Student: A histidine sits on a helix beside the strands and loop that form this site on ferrous iron transport protein A from Anaerolineae. What does a nanobody need to bind there?

The target sequence is: MTLLEVPSGKRARLVKVHDSLRAKLKTHGLHIGDDLRILRVAPLGGPLLVEVNGREIALGRAVAEKIFVEVE

The starting nanobody is: EVQLVESGGGLVQAGGSLRLSCVASGITISGKVLAWYRQPPGNERDWVATISSFGPDYADSVKGRFTVSRDNAKNTLYLQMNSLEPEDTATYYCWDFRGDIWGQGTLVTVSS

Backbone model:
Amino acid sequence: MTLLEVPSGKRARLVKVHDSLRAKLKTHGLHIGDDLRILRVAPLGGPLLVEVNGREIALGRAVAEKIFVEVE
Amino acid sequence: EVQLVESGGGLVQAGGSLRLSCVASGITISGKVLAWYRQPPGNERDWVATISSFGPDYADSVKGRFTVSRDNAKNTLYLQMNSLEPEDTATYYCWDFRGDIWGQGTLVTVSS
Repeated sequence: MTLLEVPSGKRARLVKVHDSLRAKLKTHGLHIGDDLRILRVAPLGGPLLVEVNGREIALGRAVAEKIFVEVE
Repeated sequence: EVQLVESGGGLVQAGGSLRLSCVASGITISGKVLAWYRQPPGNERDWVATISSFGPDYADSVKGRFTVSRDNAKNTLYLQMNSLEPEDTATYYCWDFRGDIWGQGTLVTVSS
């Protein structure tokens, strides 16, 4: 499923990303197999707040639709 | 205590530019997720832009015209607004994602 579809508070594992994001994710230290935790969805059309590798990042909804995960 | 204080709003003609500032105190903004929202008169707040360690992101309505940035040394978040349109008229707020903290807002009025 896409990262956008994961319920808030759930953990998920990164399994696949769209080719257009691969380099950007690698540059920011995101790799296939990483565990992601959805901390919050910003209100009113805002992005997802995600914890990964001890960091908090924001992923826009369009980006989250291109990140594929397995919910744990 | 944590505070976010916006400034830089004002009256500007369509096609003009403004730069908004959000000065943080009580937190260090480096590595944090911060956002700009706006509330047009009589409407709900809408997301405008976010900055995180993943970089900036923008609502479609402002993409290409607005640029979010931060200066960690000054503990300040910025929003550069170019090519302003009357539809950009709103009170602009900065927001700290983790702490769920809003600033007081700064009013931007874009006249036609």

Tutor: We can follow that swap by swap. Every structure and binding outcome here is computed, not measured. Numbering runs sequentially along each chain, with no antibody scheme.

Student: The first step is S53→G in the binder's CDR2 loop, where the serine's backbone hydrogen-bonds to target H28. Would binding be better or worse?

Tutor: Neither, it is predicted to be similar, so the starting design remains the current lead. No reliable pose emerges, but the serine side chain may matter little.

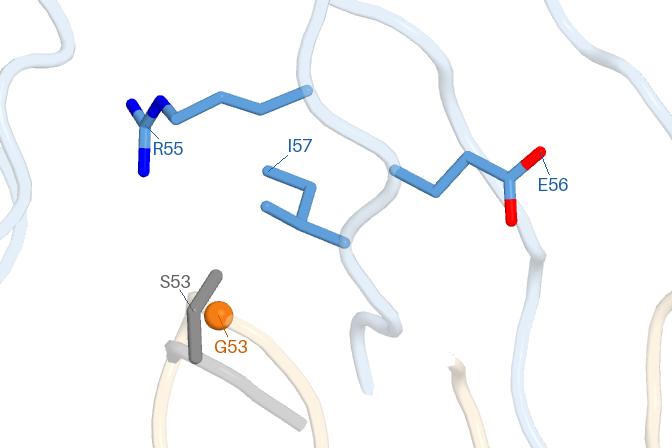
S53→G near target R55, E56 and I57, with the old side chain gray, the new one orange and target residues blue. Dashes in these pictures mark polar contacts in a single prediction; some don't hold up in repeat predictions, and the text doesn't count them.

Student: Binder S52 touches target I57 and A58 and hydrogen-bonds to the A58 backbone. Is the S52→I version a better binder?

Tutor: No, it is predicted to be poorer. Its placement is uncertain, though isoleucine adds bulk and lacks a hydroxyl for that bond.

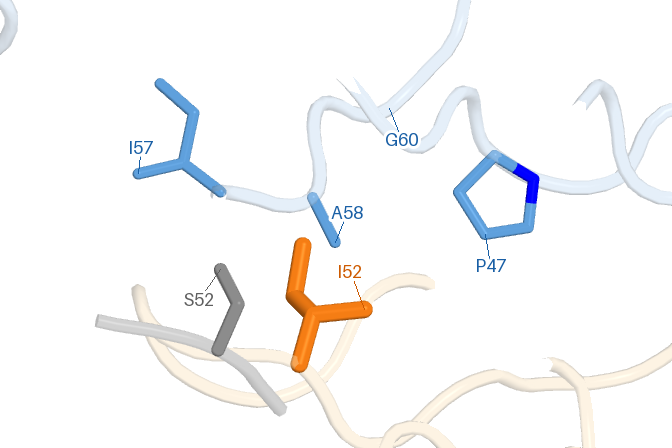
S52→I beside target P47, I57, A58 and G60.

Student: S53→P and D57→N change residues that hydrogen-bond to target H28 and the G60 backbone, respectively. In which direction do they push binding?

Tutor: Downward, by prediction. With no dependable structure, the contacts cannot explain it or single out either swap.

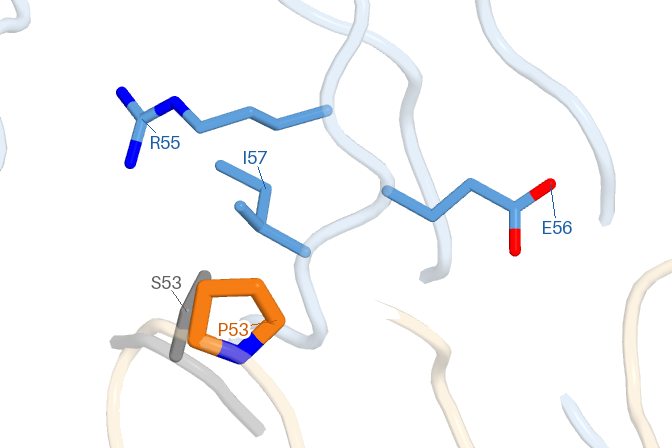
S53→P near target R55, E56 and I57.

Student: T50→I changes a contact with target P47, and S52→F replaces the serine bonded to target A58. Does this variant bind less or more avidly?

Tutor: Less avidly, the modelling suggests, and its pose is unresolved. Crowding at binder position 52 is plausible again, but T50→I may contribute.

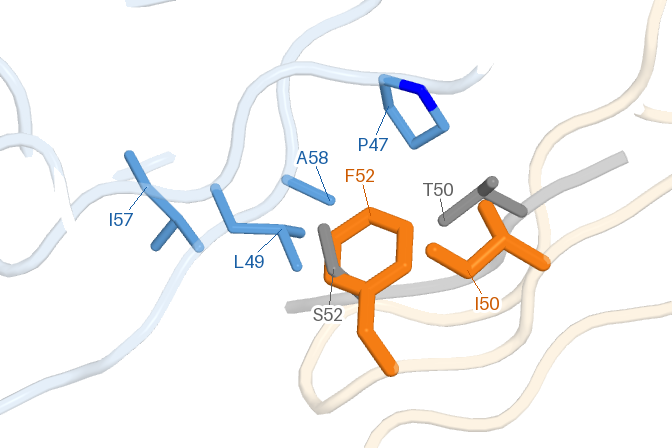
S52→F and T50→I with target P47, L49, I57 and A58.

Student: Next come K32→N, F54→N, D57→S and F97→M. K32 has no steady contact, F54 lies against target K24, L25, H28, L30, I57 and L59, and D57 bonds to target G60. F97 touches target A42 and L49, and its backbone bonds to R40. Better or worse?

Tutor: Neither, predicted binding is about the same, and the current lead stays. There is no trustworthy pose, and gains could be masking losses.

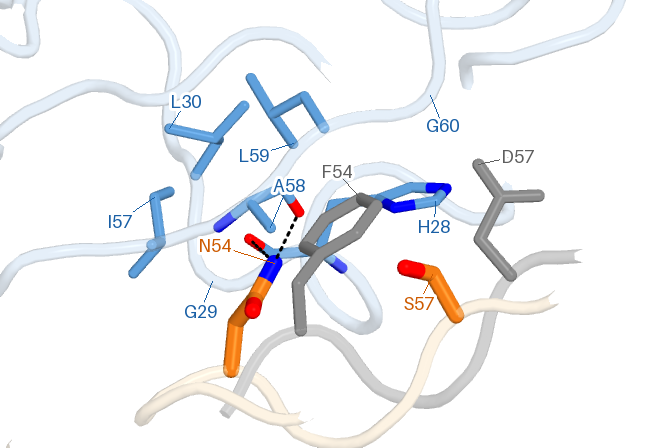
F54→N and D57→S near target H28, L30, I57, L59 and G60.

Student: Binder V33, in CDR1, rests on the target's strand residues L49, E56, I57 and A58. Does V33→I make a better binder?

Tutor: Yes, in the prediction, and it becomes the current lead. I33 keeps those contacts except A58. Binder W95 gains target L49, while binder F97 gains L39 but loses A42 and its R40 bond. The extra carbon may help the neighbouring hydrophobic groups fit together.

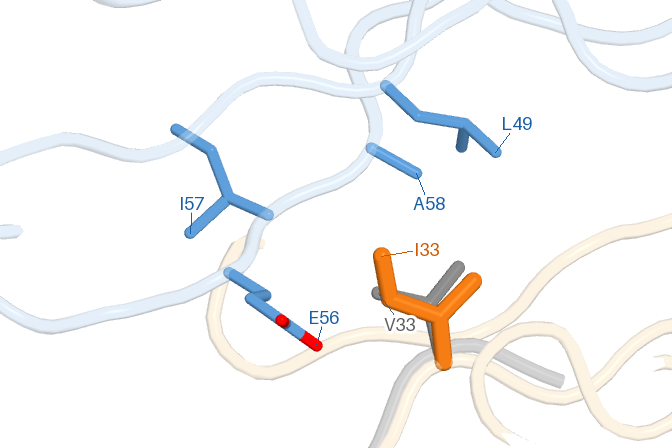
V33→I against target L49, E56, I57 and A58.

Student: S52→K replaces the serine at target A58, and F97→E replaces a ring now touching target L39, R40 and L49. Which way does binding move?

Tutor: Sharply downward, as computed. No pose is convincing, but burying charges against largely nonpolar surfaces is probably costly.

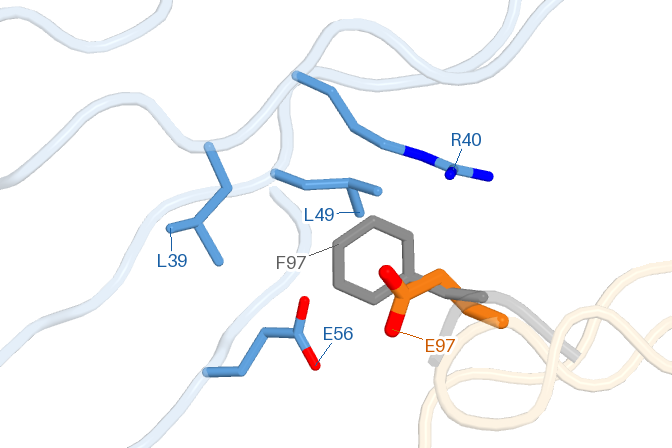
F97→E with target L39, R40, L49 and E56.

Student: Take S52→N, F54→L, F97→T and D100→T. On the target, S52 bonds to A58, F54 covers the H28 patch, F97 meets L49, and D100 only grazes R40. Less avid binding, or more?

Tutor: Less avid, by prediction. The geometry is unsettled, so losing the rings or the small serine is only a possible cause.

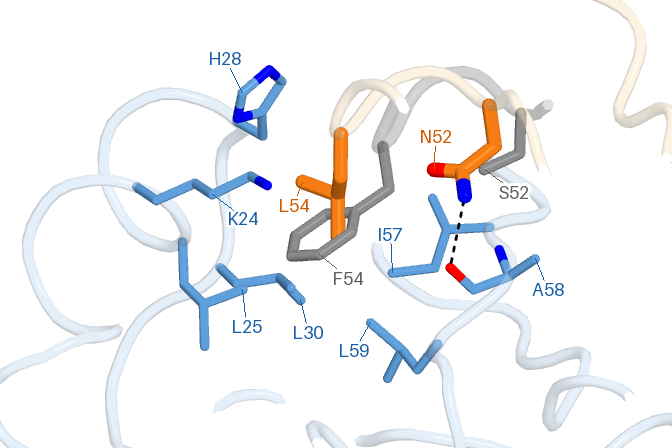
F54→L and S52→N near target K24, L25, H28, I57 and A58.

Student: F54→N removes the ring from the target's H28 patch, and D57→W replaces the aspartate bonded to target G60. Would binding be better or worse?

Tutor: Better, the prediction says, and both swaps enter the current lead. N54 hydrogen-bonds to target H28 and the A58 backbone. W57 spreads over target H28, A58, L59, G60 and V63, also bonding to the A58 backbone. Tryptophan plausibly supplies broad coverage while asparagine satisfies polar groups nearby.

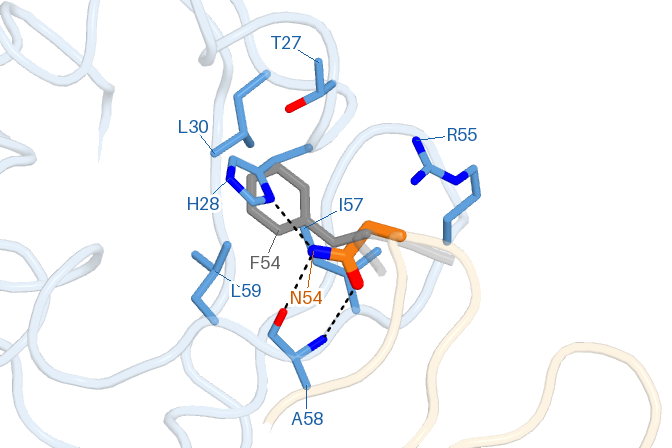
F54→N among target T27, H28, I57, A58 and L59.

Student: Now T50→I, N54→D, W57→F and R98→S. T50 touches target P47, N54 and W57 hold H28 and A58, and R98 forms a salt bridge with target E56. Does this version beat the current lead?

Tutor: No, it is predicted to be far poorer. No clear pose shows why, though the swaps remove several hydrogen-bond donors and a charge pair together.

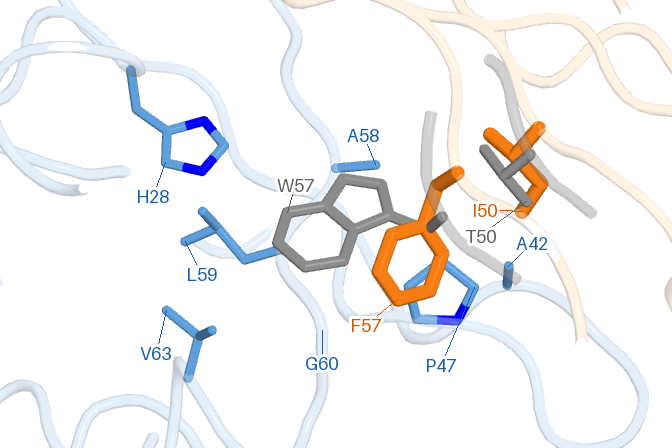
W57→F and T50→I with target H28, P47, A58, L59 and V63.

Student: In which direction does R98→Y alone push binding, given that salt bridge to target E56?

Tutor: Downward, in the model. Y98 touches and hydrogen-bonds to E56, but here a neutral partner apparently fails to make up for the lost charge attraction.

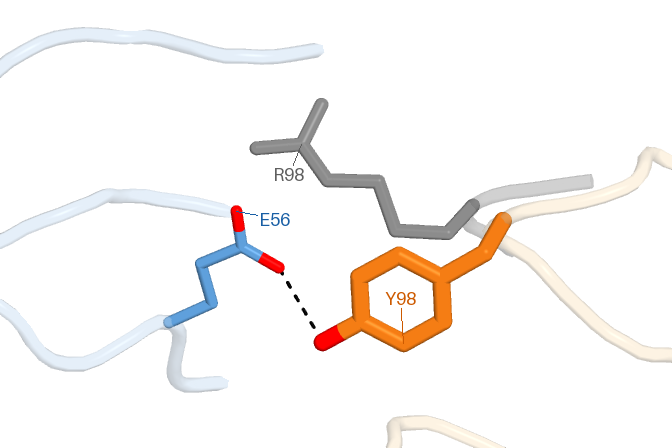
R98→Y beside target E56.

Student: I33→V trims a residue touching target L49, E56 and I57, and F97→N removes the ring at target L39, R40 and L49. Does the variant bind less or more avidly?

Tutor: Far less avidly, as predicted. V33 keeps the same partners, while N97 hydrogen-bonds to target R40 and touches L49 but loses L39. Those bonds seem a poor exchange for the ring's surface.

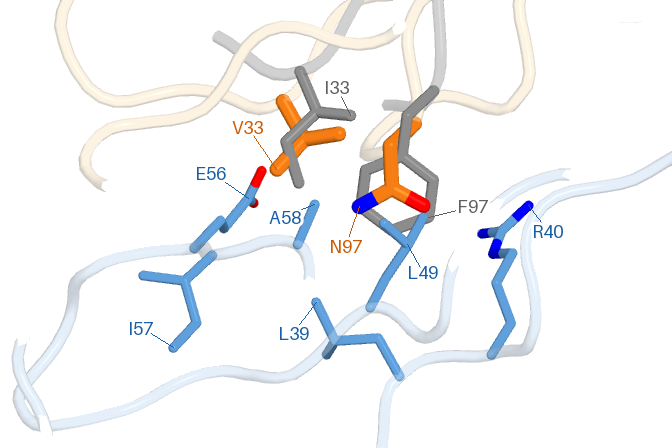
F97→N and I33→V near target L39, R40, L49, E56 and I57.

Student: From those same contacts around target L49, suppose I33→V comes with F97→Y. Better or worse?

Tutor: Better, by prediction, and this pair joins the current lead. V33 touches target L49 and I57. Y97 meets target A42 and L49, bonds through its backbone to R40, and hydrogen-bonds to the P47 backbone. Only position 97 differs from the previous step's variant, so tyrosine is clearly favored over asparagine, probably because it offers a ring plus a hydroxyl that reaches the loop.

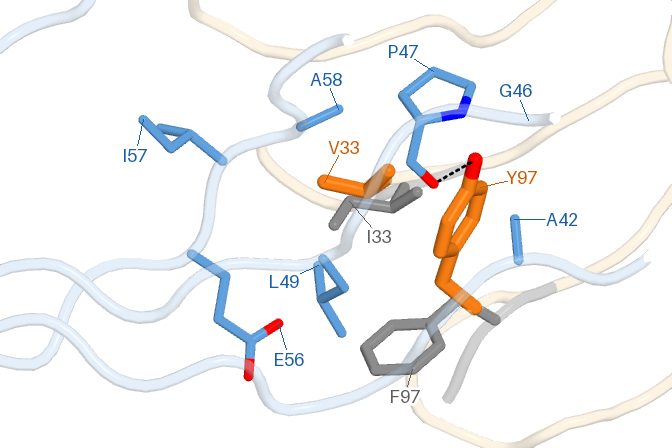
F97→Y and I33→V with target A42, P47, L49 and I57.

Student: Consider S30→R, R98→Y, G99→R and D100→E. S30 and G99 have no steady contacts. R98 now touches target L39 and L49, bonds to R40 and pairs with E56, while D100 forms a salt bridge with target R40. Is this a better binder?

Tutor: Yes, it is predicted to be, and it becomes the current lead. Y98 lies against target L49 and E56, hydrogen-bonds to E56 and keeps the backbone bond to R40. E100 touches R40 without the salt bridge, and neither new arginine makes steady contact. These contacts don't explain the gain. R98→Y alone is unfavorable in the earlier setting, so its new neighbours or the other swaps may matter.

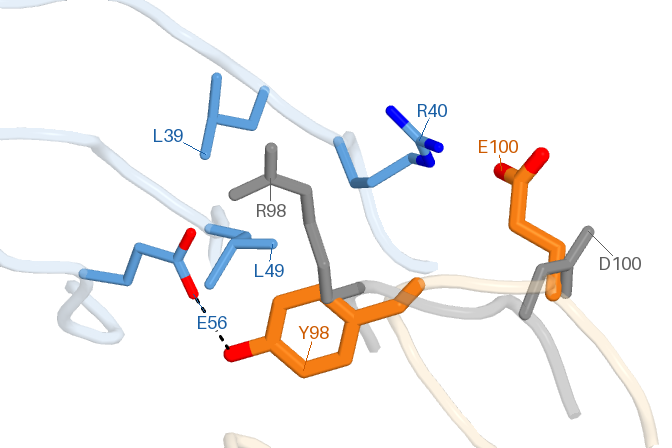
R98→Y and D100→E beside target L39, R40, L49 and E56.

Student: What about V33→Y, Y97→I, Y98→Q and E100→Y? V33 and both tyrosines surround target L49, and E100 touches target R40. Where does binding go?

Tutor: Steeply downward, as modelled. Y33 reaches the target's P47 backbone, to which I97 cannot offer a hydroxyl. Q98 bonds to target E56 but leaves L49, and Y100 stays against R40. Binder S52 and N54 lose their respective bonds to target A58 and H28, suggesting that the combination dislodges CDR2.

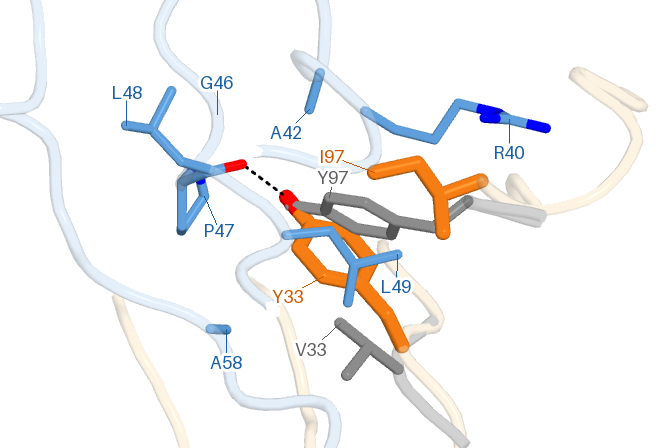
Y97→I and V33→Y with target R40, A42, P47, L49 and A58.

Student: Binder W57 covers target H28, P47, A58, L59, G60 and V63. Does the W57→N variant bind less or more avidly?

Tutor: Much less avidly, the prediction says. N57 retains only target P47, the A58 bond disappears, and binder V33 loses target I57. This lone swap shows that the tryptophan matters, most likely because a small side chain cannot span the patch.

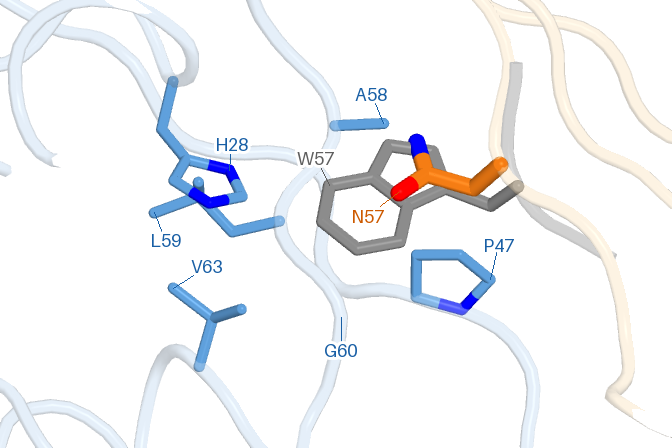
W57→N near target H28, P47, A58, L59, G60 and V63.

Student: Which design comes out best overall?

Tutor: The current lead, carrying S30→R, F54→N, D57→W, F97→Y, R98→Y, G99→R and D100→E, with valine restored at position 33. It is predicted to bind far better than the start, with a confidently modelled interface.

Its sequence is: EVQLVESGGGLVQAGGSLRLSCVASGITIRGKVLAWYRQPPGNERDWVATISSNGPWYADSVKGRFTVSRDNAKNTLYLQMNSLEPEDTATYYCWDYYREIWGQGTLVTVSS

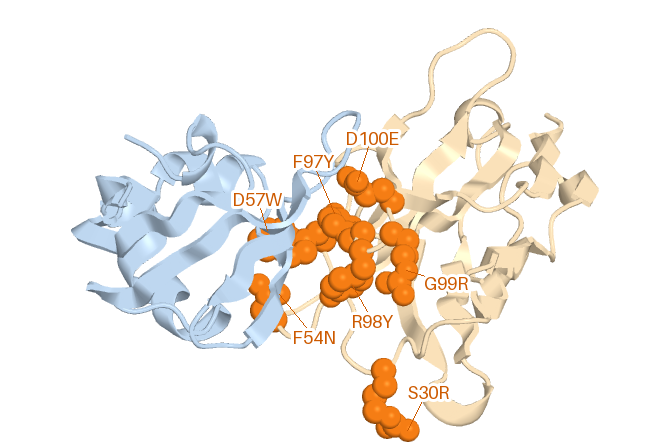
The whole final complex, with the target pale blue, the binder pale orange and side chains that differ from the start as orange spheres.

Student: So what does this target want from a binder?

Tutor: The predictions favor aromatic side chains that also hydrogen-bond: binder W57 across the target's H28 and A58 patch, and binder Y97 between target L49 and the P47 backbone. They favor small polar partners nearby, with binder S52 bonding to target A58 and, alongside W57, N54 bonding to target H28.

Binder position 33 suits valine or isoleucine against target L49. Position 98 suits a partner for target E56, arginine or tyrosine depending on context. The binder's Y37, W47 and W95 hold the target loop from A42 to P47, though no step tests them.

The predictions disfavor shrinking W57 or putting a small polar residue at 97. Larger residues at 52 also look worth avoiding, as does tyrosine at 33, although much of that evidence comes from combined swaps.